Biochemist: How does a small helical binder grip a surface that mixes aromatic rings, charged side chains and backbone groups, when every polar group it buries must give up water? Our target is a NIPSNAP domain-containing protein from Halieaceae.

Target sequence: MKNVLLAVLLLLPLGAMAQEDYSWGSYWSVTSVDTMDGRFDDYIADLKKNWRRSLEMQKKDGHVLSYRMFANADKRMGEPDLWLFVEHKSAGSAYDLPYDYWEKMADKLWGSTEKGDKANVKRGELRTIMSSTLLREFDFK

Starting minibinder: MTLDEILGQLSFKELQELYKDSSKELRESFALQEEVGMDDPEVNEVIRIIRQILLDTKIALFA

Modelled complex:
């Protein structure tokens, strides 16, 4: 009975591993953002100061592989001004890092809750977050 | 009211506490998932919702 179960379990992965047309790649998060009128350049400066620094720390720690920033070149009604892309090491890097990791990061960025509050209020004056989505890259074989 | 609207009303400290509490709930949900089975659709939906909260809260804190 146990030997038959073990033999069946050993055979199961072969079918699942045999996808011919594509393979899964990285997890990406994409954030779409609208800036307030006249605040686009101010928001880019804020991203450089805060968001980029947070991602460079995450890269150093092996949680972020890369990040990209795209401005909407020909904005249409209902579209965001910006897309912010982050390539994560894993789904766990995107979602599941413990709170004390982010607490330490906030301390490095701002040093205090009061300074964190000021940074948060300032960003809220510059932009609206429109959406966030976790994506999974795939590649053709 | 959307999740983005709710998060936009929270202070930095409240966002940090939401993340802390949601991170704790995520770990408890993983423990439940391990107990009831990886394919349980109700537990999987709870985990998906908590992960969305964590992602959006992190974005509100840092982006």
């Amino acid at each position: 009975m146990k030997n038959v179960l073990l033999a069946v379990l050993l055979l199961l992965p072969l079918g699942a591993m045999a996808q011919e047309d594509y393979s899964w790649g990285s997890y990406w998060s994409v954030t779409s953002v609208d800036t307030m009128d006249g605040r686009f350049d101010d928001y880019i400066a804020d991203l450089k100061k805060n968001w980029r620094r947070s991602l460079e720390m995450q890269k150093k720690d092996g949680h972020v592989l890369s990040y990209r920033m795209f401005a909407n070149a020909d904005k249409r009604m209902g579209e965001p001004d910006l897309w912010l892309f982050v390539e994560h090491k894993s789904a766990g890097s995107a979602y599941d890092l413990p709170y004390d990791y982010w607490e330490k990061m906030a301390d490095k960025l701002w040093g205090s809750t009061e300074k964190g509050d000021k940074a948060n209020v300032k960003r809220g004056e510059l932009r609206t977050i429109m959406s966030s989505t976790l994506l999974r890259e795939f590649d053709f074989k | 009211m959307t999740l983005d609207e709710i998060l936009g009303q929270l202070s930095f400290k409240e966002l940090q506490e939401l993340y802390k509490d949601s991170s704790k709930e995520l770990r408890e949900s993983f423990a439940l998932q391990e107990e009831v089975g990886m394919d349980d659709p109700e537990v999987n939906e709870v985990i998906r919702i908590i992960r969305q909260i964590l992602l959006d809260t992190k974005i509100a804190l840092f982006a």

Structural biologist: All structures and binding effects here are computed predictions, not experimental findings. Each candidate is built on and compared with the template, the best design so far. Mutations always refer to the binder.

Biochemist: Is p.Leu55Thr + p.Phe62Leu better, worse or the same for binding, compared with the start?

Structural biologist: Worse, by prediction. In the template's third helix, Leu55 rests against target Tyr95, and Phe62 against target Trp102, Met105, Leu109 and Trp110. The candidate has no reliable pose. Lost hydrophobic contact is a plausible cause, but neither mutation can be blamed alone.

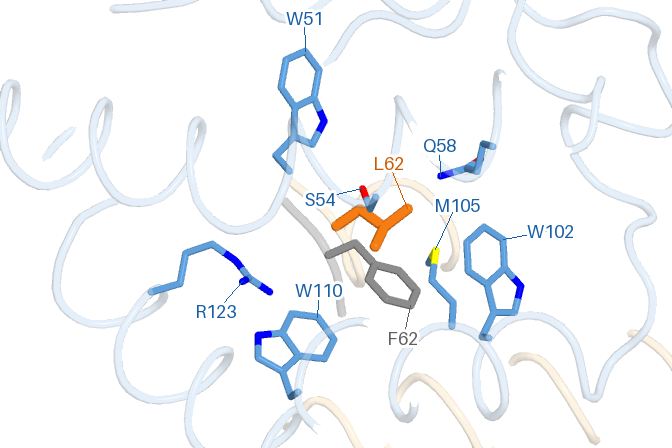
The p.Phe62Leu site, with the old side chain gray, the new one orange, and target residues including Trp102, Met105 and Trp110 blue. Only one of the repeated predictions is pictured each time, with dashes for its possible hydrogen bonds; a bond that most other predictions lack is treated as absent in the text.

Biochemist: Would p.Leu26Thr + p.Leu61Val bind any differently?

Structural biologist: Yes, more weakly in the model. Binder Leu26, in helix 2, grazes target Asp96, while the backbone of Leu61, in helix 3, hydrogen-bonds to target Arg123. Both replacements are beta-branched and may suit helices less well, though the candidate cannot be placed with confidence.

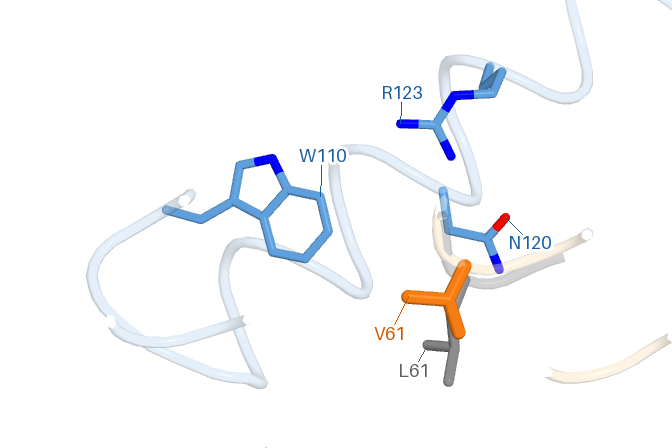
The p.Leu61Val site with target Trp110, Asn120 and Arg123.

Biochemist: By your best estimate, does p.Lys20Leu + p.Ala63Gln strengthen, weaken or preserve binding?

Structural biologist: It is predicted to weaken it. Binder Lys20, in helix 2, lies against target Tyr99, and the binder's terminal Ala63 bonds through its backbone to target Tyr43. One mutation removes a charge and the other adds polar bulk. Their effects are inseparable here, and the new contacts are uncertain.

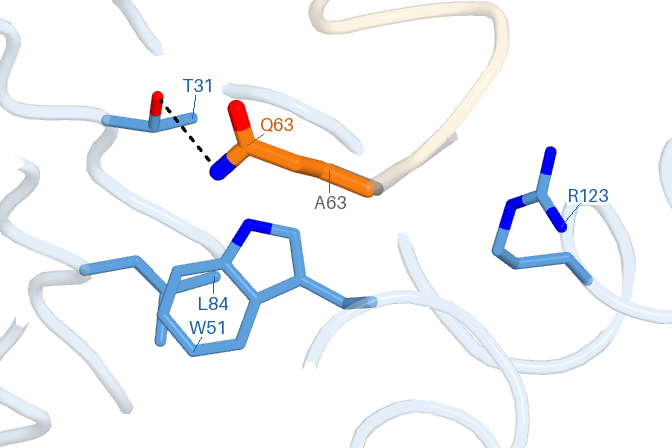
The p.Ala63Gln site with target Thr31, Trp51, Leu84 and Arg123.

Biochemist: Is p.Leu54Phe better than the template, worse or the same?

Structural biologist: It is computed to be worse. Binder Leu54, in helix 3, only brushes target Tyr95. A rigid ring might be awkward there, but no dependable pose shows why.

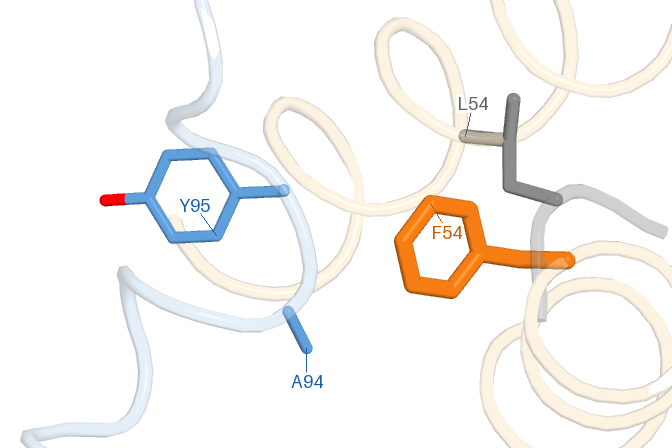
The p.Leu54Phe site with target Ala94 and Tyr95.

Biochemist: Would p.Ser23Phe change binding?

Structural biologist: No, essentially no change is predicted. Binder Ser23, in helix 2, hardly reaches target Tyr99, whereas phenylalanine lies against target Asp96, Leu97 and Pro98. The extra contact brings no evident benefit, so the start remains the template.

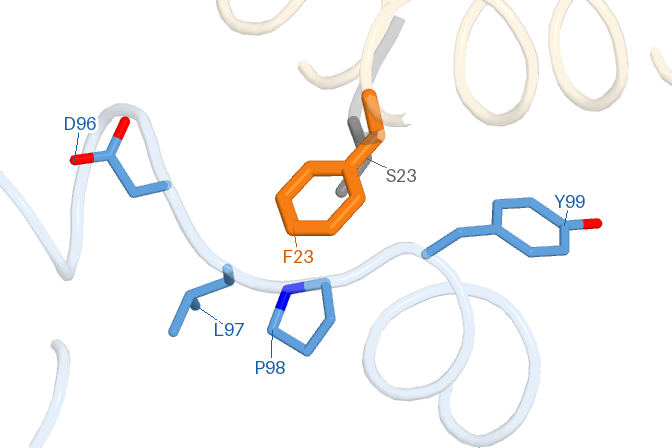
The p.Ser23Phe site with target Asp96, Leu97, Pro98 and Tyr99.

Biochemist: Do you expect p.Ala63Leu to strengthen, weaken or preserve binding?

Structural biologist: To weaken it, according to the model. Whether the terminal backbone bond to target Tyr43 survives is unclear, because the pose is unreliable. Together with the glutamine-containing candidate, this suggests limited room at the binder's tip.

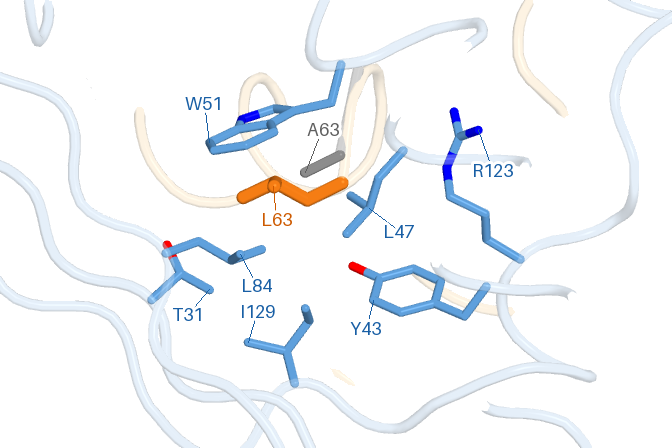
The p.Ala63Leu site with target Tyr43, Leu47, Trp51 and Leu84.

Biochemist: How does p.Leu54Thr compare: better, worse or the same?

Structural biologist: Worse, in the prediction. It replaces leucine's glancing contact with target Tyr95 and gives no trustworthy pose. Both a larger and a smaller residue fare worse, so size alone seems a poor explanation. Leucine's stronger preference for helices may matter.

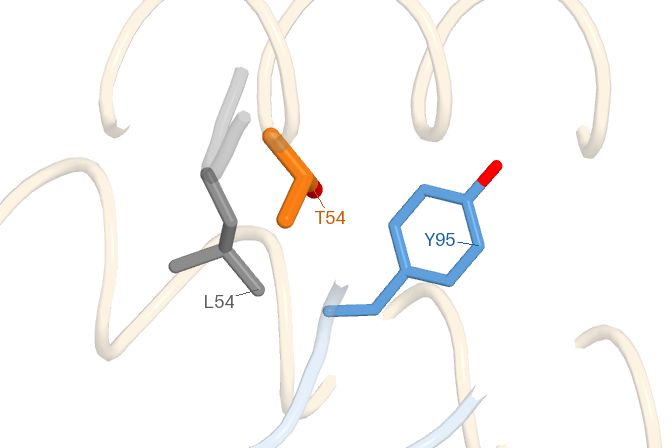
The p.Leu54Thr site with target Tyr95.

Biochemist: Would p.Asp4His bind differently from the template?

Structural biologist: Yes, far more strongly, by prediction. Binder Asp4, in helix 1, scarcely meets the target strand at Ile129, Met130 and Ser131. Histidine nestles against Ile129 and Ser131 and hydrogen-bonds to both the backbone and side chain of target Ser132. Its ring probably suits this strand by combining a flat packing surface with polar nitrogens. Binder Phe12 also gains contact with target Thr113. This candidate becomes the template.

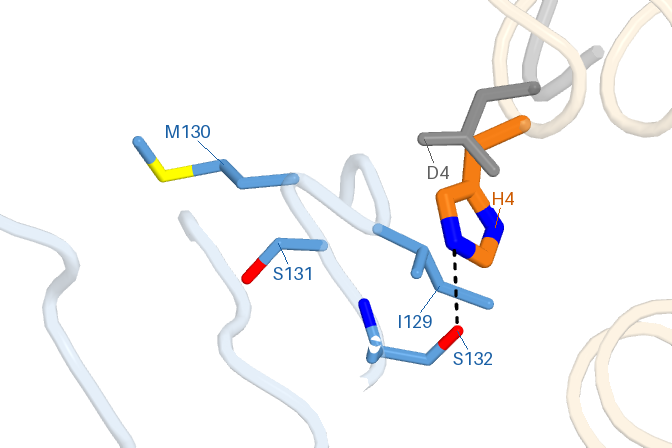
The p.Asp4His site with target Ile129, Met130, Ser131 and Ser132.

Biochemist: Would you estimate that p.Phe12Pro strengthens, weakens or preserves binding?

Structural biologist: It weakens predicted binding greatly. Binder Phe12, in helix 2, sits among target Trp110, Thr113, Gly116, Asp117 and Asn120, with a backbone hydrogen bond to Asp117. Proline, lacking both the aromatic ring and the amide hydrogen, keeps only packing against Asp117. Binder Ala60 also loses its bond to target Arg123, and new contacts with target Trp51 apparently cannot compensate.

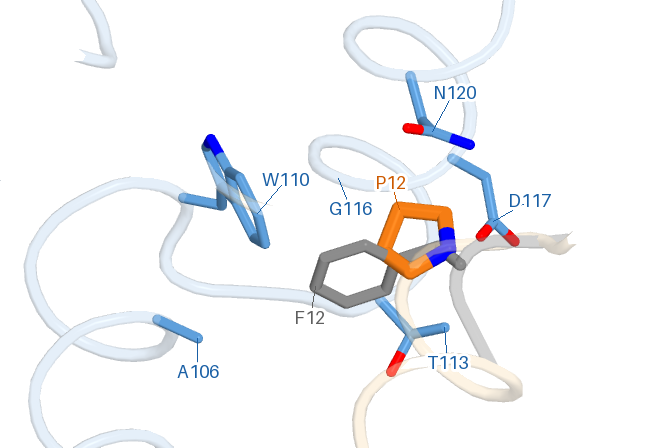
The p.Phe12Pro site with target Trp110, Gly116, Asp117 and Asn120.

Biochemist: And is p.Phe12Arg better, worse or the same?

Structural biologist: Far worse, as modelled. Arginine keeps the backbone bond and much of the packing, and adds a salt bridge to target Asp107 and a bond to the backbone of target Ser112. Contacts with target Thr113 and Asn120 go, as does binder Leu26's with target Asp96. Burying a charge beside target Trp110 may cost more than the new bonds repay.

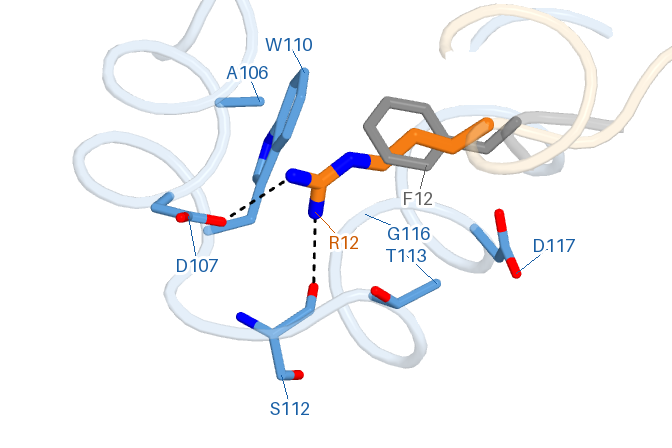
The p.Phe12Arg site with target Asp107, Trp110, Ser112 and Asp117.

Biochemist: Would p.Leu54Arg + p.Asp56Ala make a difference to binding?

Structural biologist: Yes, stronger binding is predicted. Where leucine merely skims target Tyr95, Arg54 hydrogen-bonds to the target backbone at Tyr95 and Leu97, a natural role for a long side chain rich in donors. Also in helix 3, Ala56 gives up aspartate's bond to target Ser132, while binder Ala63 gains packing against target Trp51. Neither mutation is isolated, so the credit stays with the pair, and both enter the template.

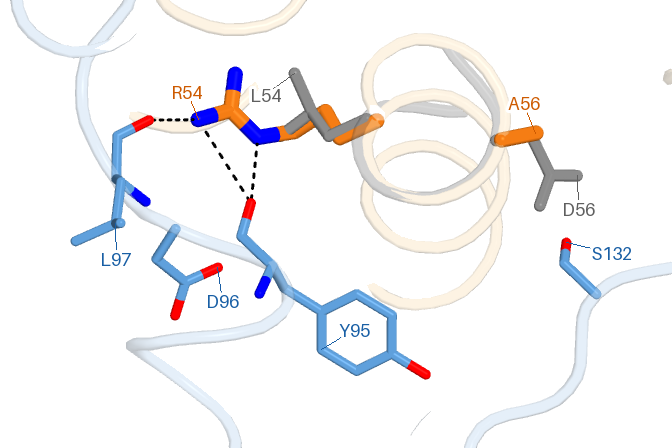
The p.Leu54Arg + p.Asp56Ala sites with target Tyr95, Asp96, Leu97 and Ser132.

Biochemist: What is your estimate for p.Ser23Asp: stronger, weaker or unchanged?

Structural biologist: Stronger, by this prediction. Serine only grazes target Pro98 and Tyr99. Aspartate fits against both and hydrogen-bonds to the Tyr99 backbone. A carboxylate accepts a bond from a backbone amide well, which may explain why it helps where phenylalanine does not. The template now includes Asp23.

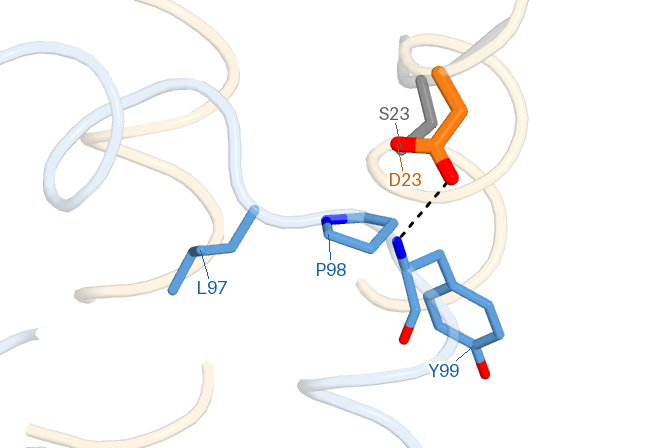
The p.Ser23Asp site with target Leu97, Pro98 and Tyr99.

Biochemist: Is p.Asp23Pro + p.Ala56Ser better than that template, worse or the same?

Structural biologist: Far worse, the model predicts. Pro23 makes no lasting target contact, although Ser56 bonds to target Ser132. The binder shifts, gaining other contacts with target Tyr99 but losing those of its Leu10 and Phe12 with target Asn120, and its Tyr19 bond to target Trp102. Proline may distort helix 2, but serine's share is unknown.

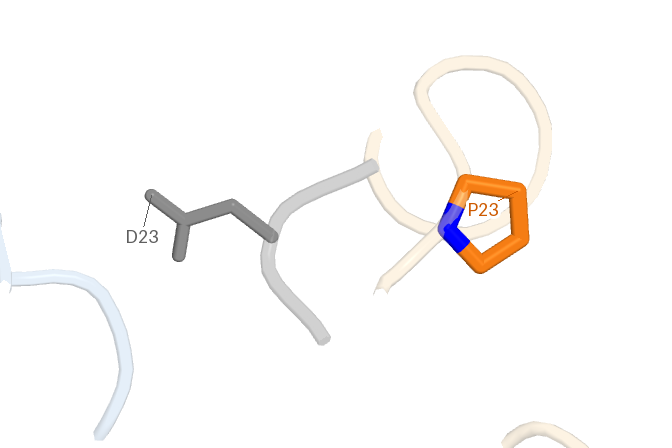
The p.Asp23Pro site, with the old binder superimposed on the new pose and no target residue near enough to draw.

Biochemist: Would p.Gln52Glu alter binding?

Structural biologist: No, predicted binding is about the same. Either side chain in helix 3 only brushes target Tyr95, so the added charge probably matters little. Binder Phe12 loses its contact with target Ala106 and its backbone bond to target Asp117, without evident cost. The template keeps glutamine.

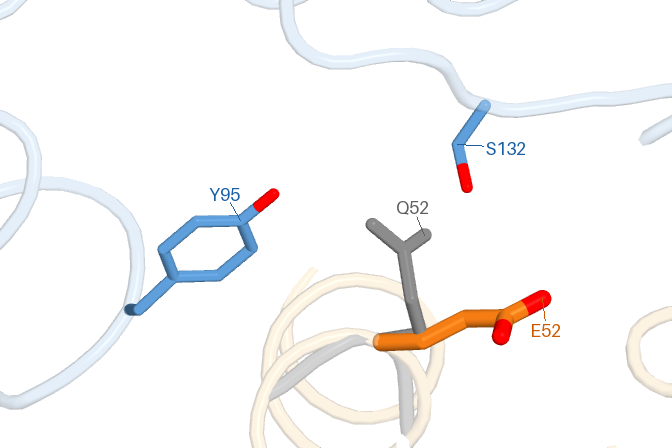
The p.Gln52Glu site with target Tyr95 and Ser132.

Biochemist: Should we expect p.Phe12Asp to strengthen, weaken or preserve binding?

Structural biologist: The computed effect is a weakening. The ring's packing around target Trp110 disappears, and a negative charge sits near target Asp117, where repulsion is likely. Binder Leu10 loses its backbone bond to target Asn120, and binder Ala60 trades target Arg123 for Arg127. All three replacements point to a preference for an uncharged, bulky side chain.

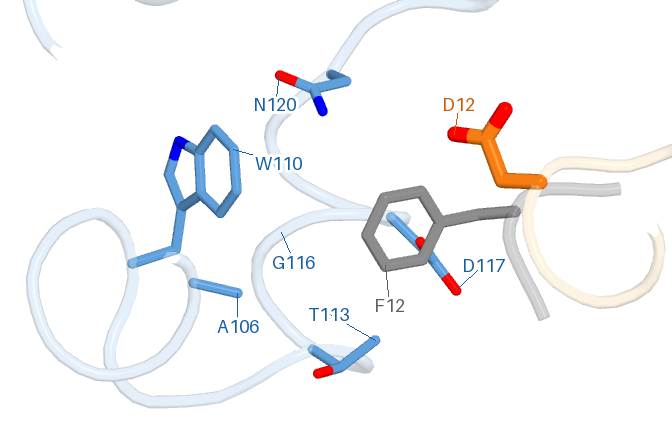
The p.Phe12Asp site with target Ala106, Trp110, Asp117 and Asn120.

Biochemist: Does p.Asp23Lys come out better, worse or the same?

Structural biologist: Worse, by prediction. Lysine forms a salt bridge with target Asp96 but abandons Pro98 and Tyr99. Its neighbours rearrange too: binder Arg51 loses its bridge to Asp96, while binder Arg54 gains one and loses its bond to target Leu97. The new charge pair seems a poor trade for the existing network.

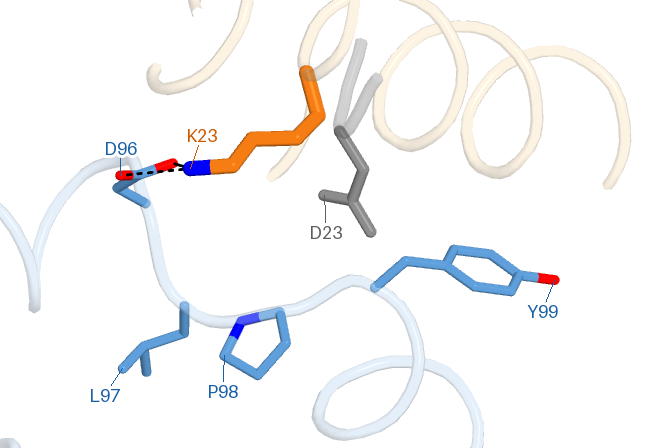
The p.Asp23Lys site with target Asp96, Leu97, Pro98 and Tyr99.

Biochemist: Would p.Leu61Phe leave binding any different?

Structural biologist: No, essentially the same in the model. The backbone bond to target Arg123 persists, and the ring reaches target Trp102. The binder's tip gains contacts with target Trp51, Ser54 and Arg127, but binder Ile59 leaves target Ile129 and binder Phe62 leaves target Ala106. Gains and losses may cancel, and leucine stays.

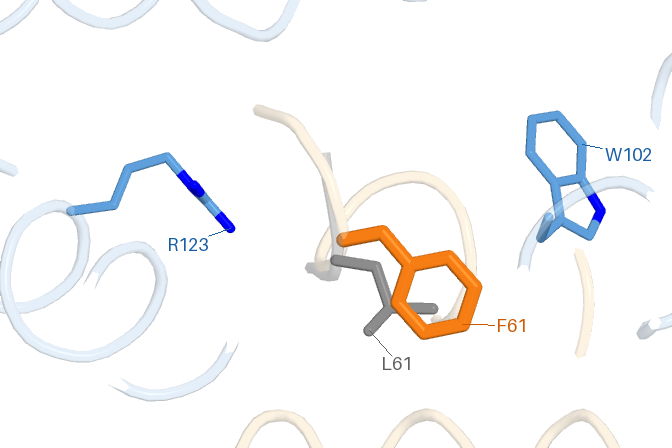
The p.Leu61Phe site with target Trp102 and Arg123.

Biochemist: Which design ranks best overall?

Structural biologist: The one carrying p.Asp4His + p.Ser23Asp + p.Leu54Arg + p.Asp56Ala. It is predicted to bind far better than the start, with a confidently modelled interface.

Its sequence: MTLHEILGQLSFKELQELYKDSDKELRESFALQEEVGMDDPEVNEVIRIIRQIRLATKIALFA

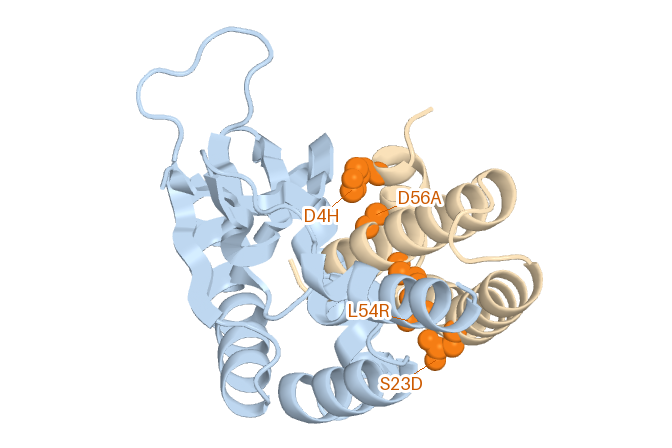
The whole final complex, with the target pale blue, the binder pale orange and side chains that differ from the start as orange spheres.

Biochemist: So what does this target want from a binder?

Structural biologist: The predictions favor hydrophobic anchors supported by hydrogen bonds to the target's backbone. Binder Phe12 and Phe62 cover the patch around target Trp110. Binder Tyr19 lies against target Tyr99 and Trp102, Leu55 against target Tyr95, and Ile59 against target Ile129. Of these anchors, only Phe12 is varied alone.

Among polar side chains, they favor histidine at binder position 4, facing target Ser132, and aspartate at 23, facing the backbone of target Tyr99. Arginine at 54, favored together with alanine at 56, reaches the backbone of target Tyr95 and Leu97. Nearby, binder Arg51 pairs with target Asp96, and binder Lys58 bonds to the backbone of target Ala94. The binder's tip uses its own backbone to hold target Arg123 and Tyr43, and a small residue seems to suit position 63.

The predictions argue against charge or proline at binder position 12, lysine at 23, phenylalanine or threonine at 54, and bulk at 63. Proline at 23 is also suspect, though it appears only in a pair. Extra aromatic contact at 23 or 61 brings no clear predicted gain, and a new salt bridge is not favored where it displaces well-matched packing or hydrogen bonds.